The starting design is a nanobody modelled against a helical face of a coiled coil domain-containing protein from Rhodobacterales, with all three CDRs in contact. Everything here about structure and binding is a computational prediction, with no assay behind it. Numbering runs sequentially along each chain, not by an antibody scheme.

Target: MSERDAYIQKAKAQLDQWNAEIDKLEARAREASADGELAYRETLHDLRGKRDALEQRIEDTHKSGEAAWSDMRAGMDAAWKNLSEALEKAQSRFG

Starting design: EVQLAESGGGLVEPGGSLRLSCAASGRIDLILRAGWGRQAPGKQRELVATINTDGSTNYVDSVKGRFTISRDNAKNTVYLQMNSLKPEDTAVYYCNALVFRPLEPPENSWGQGTQVTVSS

CDR1 lies over the target's S84, E85 and E88, and CDR2 reaches its K89 and S92. CDR3 covers the target's W80 and extends to Y7, K10 and A11. Each candidate is compared with the parent, the best design so far.

With P102→I in place, predicted binding falls sharply. The parent's P102, in CDR3, has no lasting contact with the target, yet the candidate cannot be placed reliably. Proline may help hold this loop's shape.

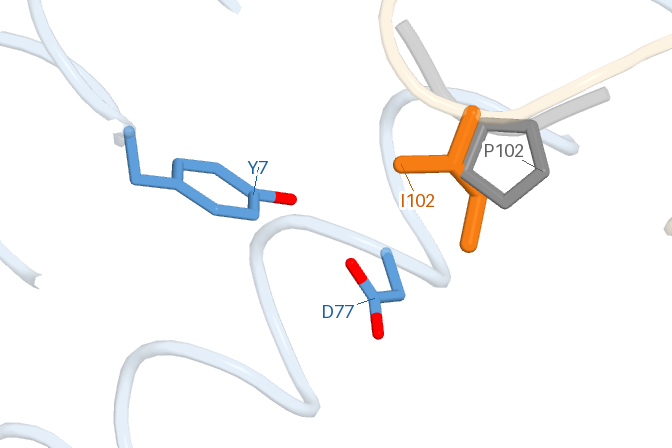
P102→I near the target's Y7 and D77, with the old side chain gray, the new one orange and target residues blue. Only one of the repeated predictions is pictured each time, with dashes for its possible hydrogen bonds; the text counts only contacts that most of the models share.

L32→F reads as a large loss for predicted binding. In CDR1, L32 rests against the target's S84 and E85. With phenylalanine no dependable pose emerges, perhaps because the ring is too bulky so close to the helix.

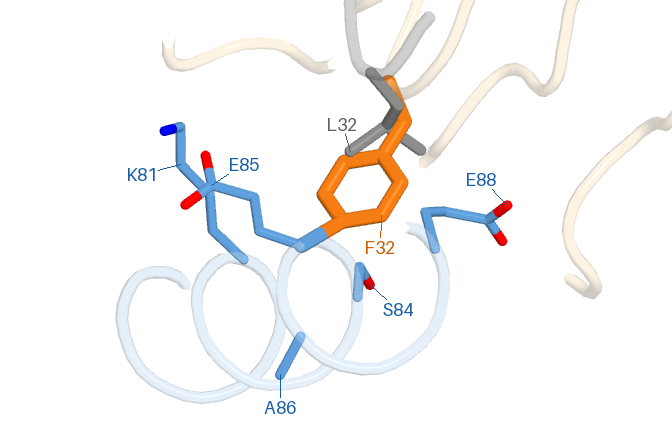
L32→F with the target's S84, E85 and E88.

For L30→I/P102→I, predicted binding heads steeply downward. The parent's L30 leans on the target's E85, but the candidate's placement is uncertain. P102→I does as much by itself, so this says little about position 30.

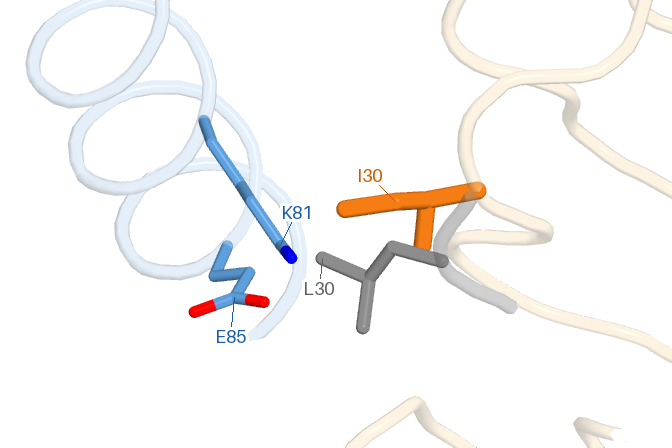
L30→I beside the target's K81 and E85.

In the L30→I/L103→P candidate, modelled recognition of the target is far poorer. The binder's L103 normally nestles among the target's Y7, K10, A11 and W80. No reliable complex forms, and neither change can be singled out.

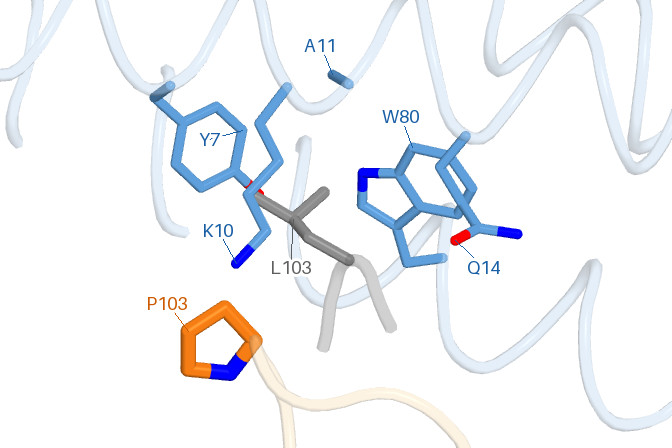
L103→P, overlaid on the parent's pose, with the target's Y7, K10, A11 and W80.

L32→F/R33→Q/N52→Y classes as strongly affinity-reducing in the model. Glutamine cannot reproduce R33's salt bridge to the target's E88, and tyrosine replaces N52, which hydrogen-bonds to the target's S92. The pose is unresolved, though L32→F alone could account for that.

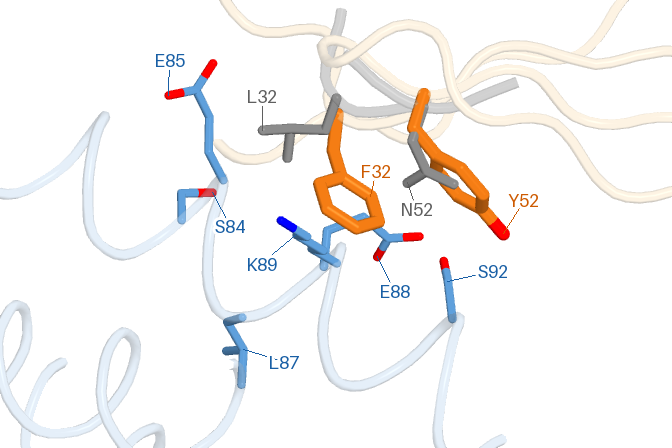
L32→F and N52→Y, overlaid on the parent's pose, with the target's S84, E85, E88 and S92.

With D29→E/F100→L, expected binding drops a long way. The binder's D29 only grazes the target's K81, whereas F100 lies across its W80, K81 and S84. Losing that ring is the likelier cause, but the changes are not separated and the pose is uncertain.

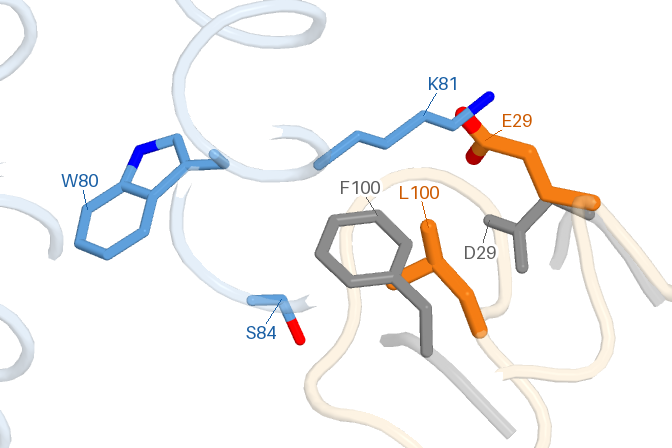
F100→L and D29→E, overlaid on the parent's pose, with the target's W80, K81 and S84.

L32→A/N52→H/E104→A amounts to a heavy predicted loss. It shortens the leucine against the target's S84 and E85, replaces the hydrogen-bond partner of its S92, and removes the acid paired with its K10. With no settled pose, their separate effects are unknown.

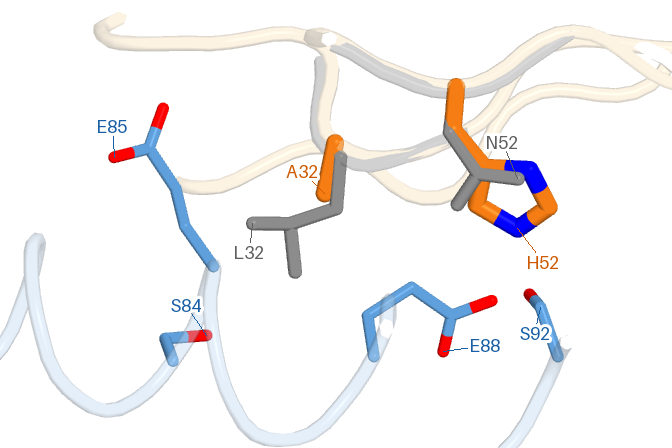
N52→H and L32→A, overlaid on the parent's pose, with the target's S84, E85, E88 and S92.

For N52→L/P102→I/P106→R, the direction of predicted binding is upward. L52 gives up the hydrogen bond to the target's S92 and only brushes the surface, but two prolines without steady contacts become working residues. I102 meets the target's D77, while R106 forms a salt bridge with its E88 and a hydrogen bond with its Q91. The binder's F100 also reaches the target's W18.

Since P102→I alone does badly, it evidently depends on one or both companions. All three changes carry forward in the new parent.

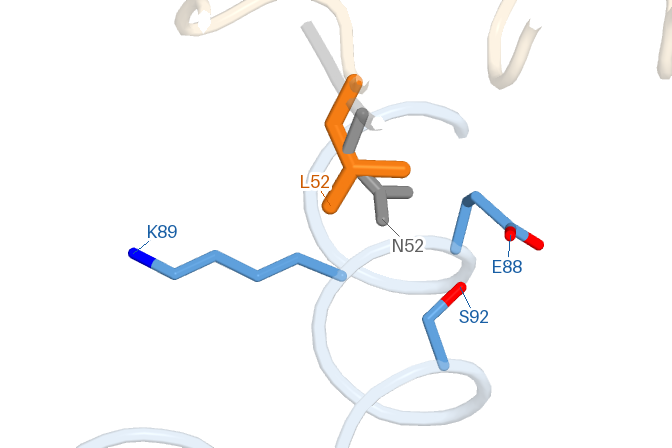
N52→L beside the target's E88, K89 and S92.

In the R33→Y candidate, predicted recognition is much poorer. R33 both lies against the target's E88 and pairs with its charge. Tyrosine cannot make that salt bridge, which plausibly explains why no convincing pose remains.

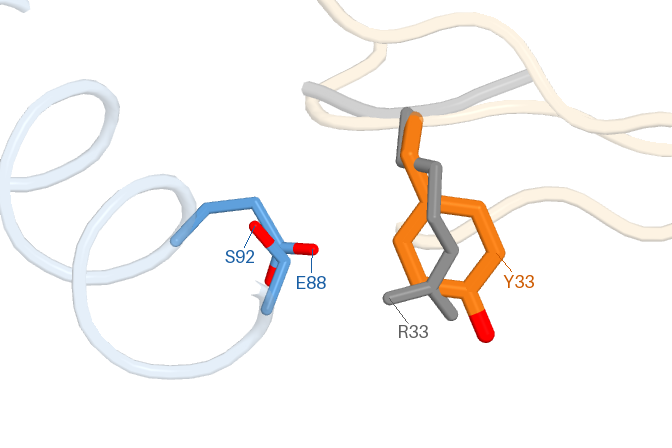
R33→Y with the target's E88 and S92.

The model classes I102→K as affinity-reducing. Lysine keeps the contact with the target's D77 and adds a salt bridge, so the contacts alone do not explain the loss. The new pair may not repay the cost of drawing a charge out of water near the target's aromatic residues.

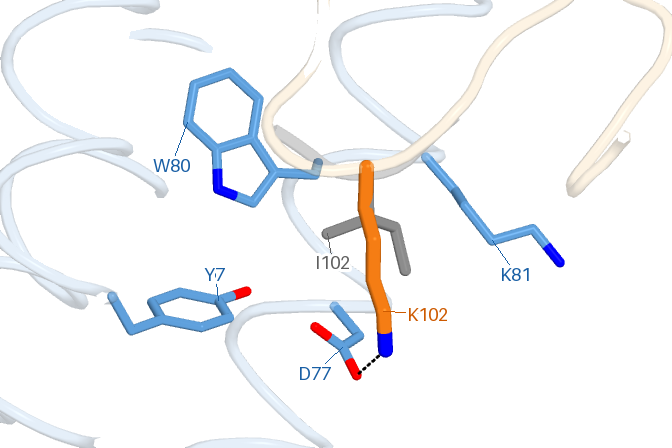
I102→K among the target's Y7, D77, W80 and K81.

With T53→Y, predicted binding falls. Both residues touch the target's E85 from CDR2, but the binder's L98 loses its contact with the target's E88. The larger ring may nudge the binder out of its seat.

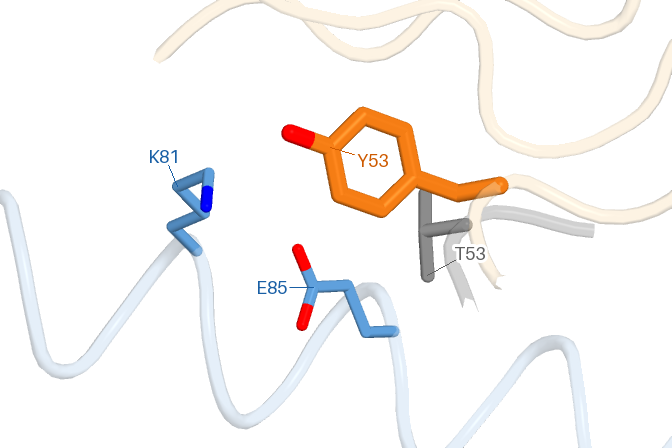
T53→Y near the target's K81 and E85.

F100→H comes out as a loss for modelled binding. Histidine stays against the target's W80, K81 and S84 and adds a hydrogen bond to S84, but no longer reaches W18. A larger, less polar ring seems better suited to these tryptophans.

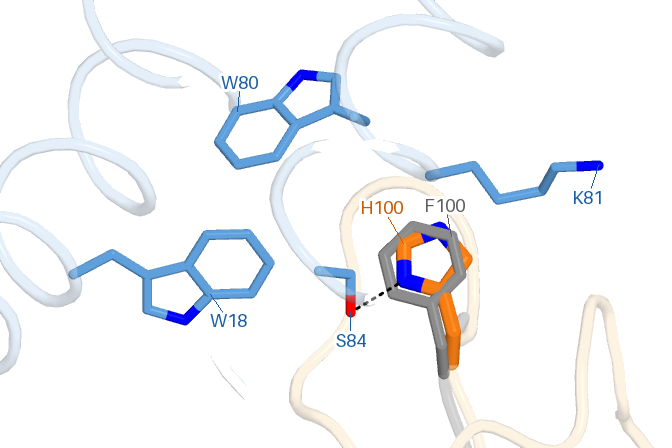
F100→H with the target's W18, W80, K81 and S84.

L30→I, now on its own, moves predicted binding upward. Isoleucine touches the target's E85 just as leucine does, and the differences appear in CDR3. I102 gains the target's W80 and K81, and R106 gains its W18, while F100 leaves K81 and R106 loses the E88 salt bridge. The branched side chain may subtly reseat the binder. This candidate becomes the parent.

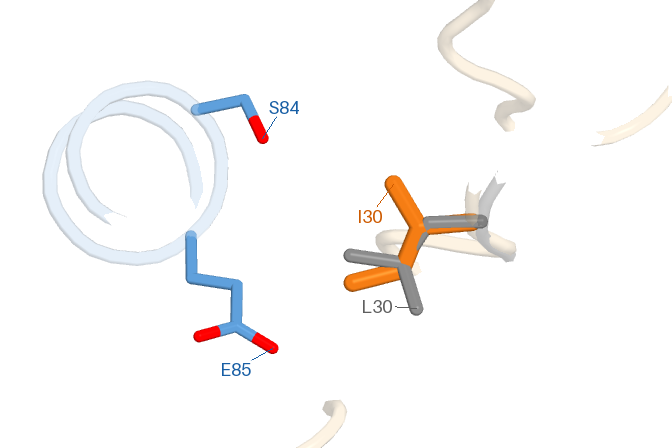
L30→I beside the target's S84 and E85.

In the I102→D/E104→T candidate, computed recognition is far poorer, and the pose is lost. The parent's I102 touches the target's D77, W80 and K81, and its E104 backbone hydrogen-bonds to the target's Q14. Aspartate would trade a hydrophobic contact for a negative charge beside D77, a likely penalty, although E104→T may contribute.

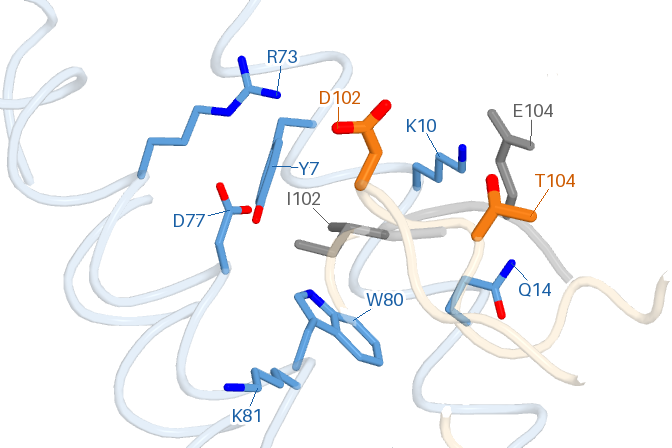
I102→D and E104→T with the target's K10, Q14, D77, W80 and K81.

L98→Y/L103→P is predicted to be affinity-enhancing. Y98 keeps the contact with the target's E88, and P103 occupies the same site among its Y7, K10, A11 and W80. The binder's D54, I102 and E104 gain contacts with the target's K89, Y7 and K10 respectively, while R106 loses its hydrogen bond to the target's Q91.

Tyrosine offers more surface and proline may stiffen the loop, but neither is tested alone. Both pass into the new parent, even though L103→P was part of an earlier steep loss.

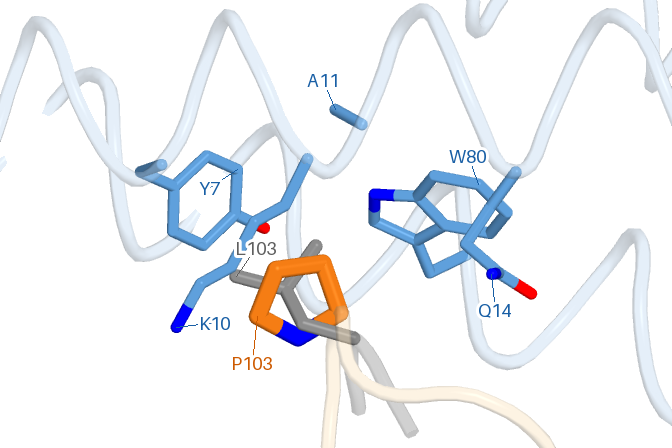
L103→P among the target's Y7, K10, A11, Q14 and W80.

With S56→R, predicted binding plunges. The small CDR2 serine hardly meets the target's K89, whereas arginine brings a positive charge close to it. Repulsion probably outweighs the contact that the binder's L52 gains with the target's S92.

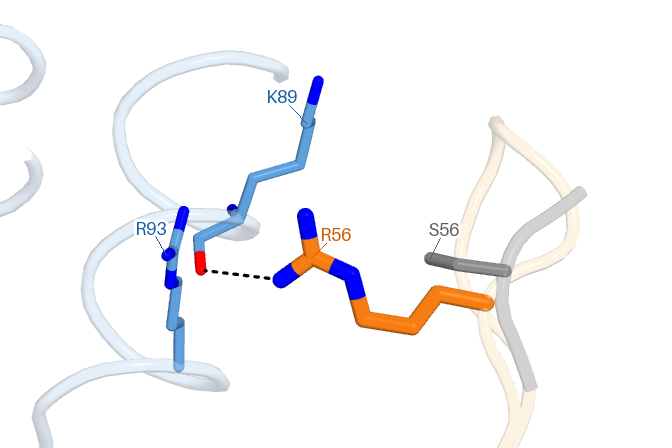
S56→R near the target's K89 and R93.

E104→D is essentially a non-event for predicted binding. The shorter acid keeps the salt bridge to the target's K10 while losing the snug contact alongside it, suggesting that charge matters more than length here. The parent keeps E104.

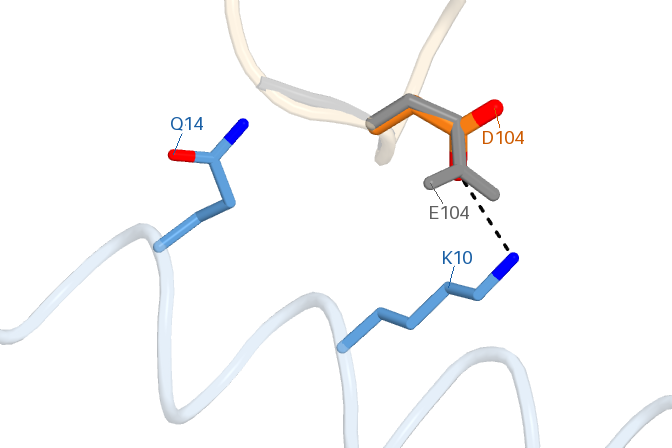
E104→D with the target's K10 and Q14.

The best design overall carries L30→I/N52→L/L98→Y/P102→I/L103→P/P106→R. It has a confidently modelled interface and is predicted to bind far better than the start. In this complex, R106 lies against the target's W18 and pairs with its E21.

Final design: EVQLAESGGGLVEPGGSLRLSCAASGRIDIILRAGWGRQAPGKQRELVATILTDGSTNYVDSVKGRFTISRDNAKNTVYLQMNSLKPEDTAVYYCNAYVFRIPEPRENSWGQGTQVTVSS

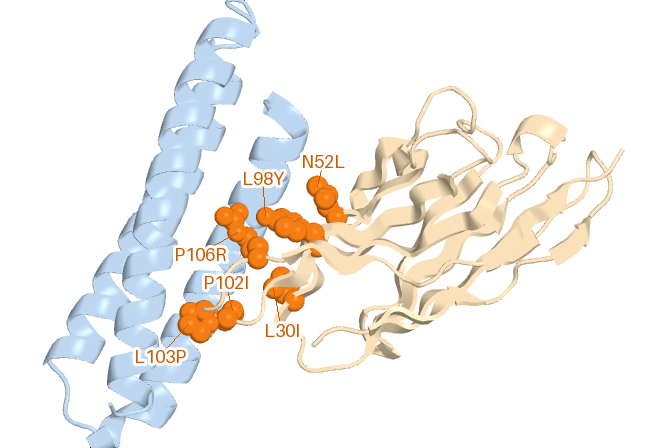
The whole final complex, with the target pale blue, the binder pale orange and the side chains that differ from the start as orange spheres.

The predictions favor a binder that covers the target's Y7, W18 and W80 with nonpolar CDR3 side chains: phenylalanine at 100, isoleucine at 102 and proline at 103. Around that core they favor complementary charges, with binder R33 at the target's E88, D54 at K89, R106 at E21 and either acid at 104 facing K10. Along the target's S84 to E88, they favor the binder's aliphatic I30 and L32 and small T53, with Y98 alongside. The changes at 52, 98, 102, 103 and 106 are supported only in combination.

They disfavor aromatic rings at binder positions 32, 33 and 53, a positive charge at 56 beside the target's K89, and polar or charged replacements at 100 and 102, even when these add a hydrogen bond or salt bridge.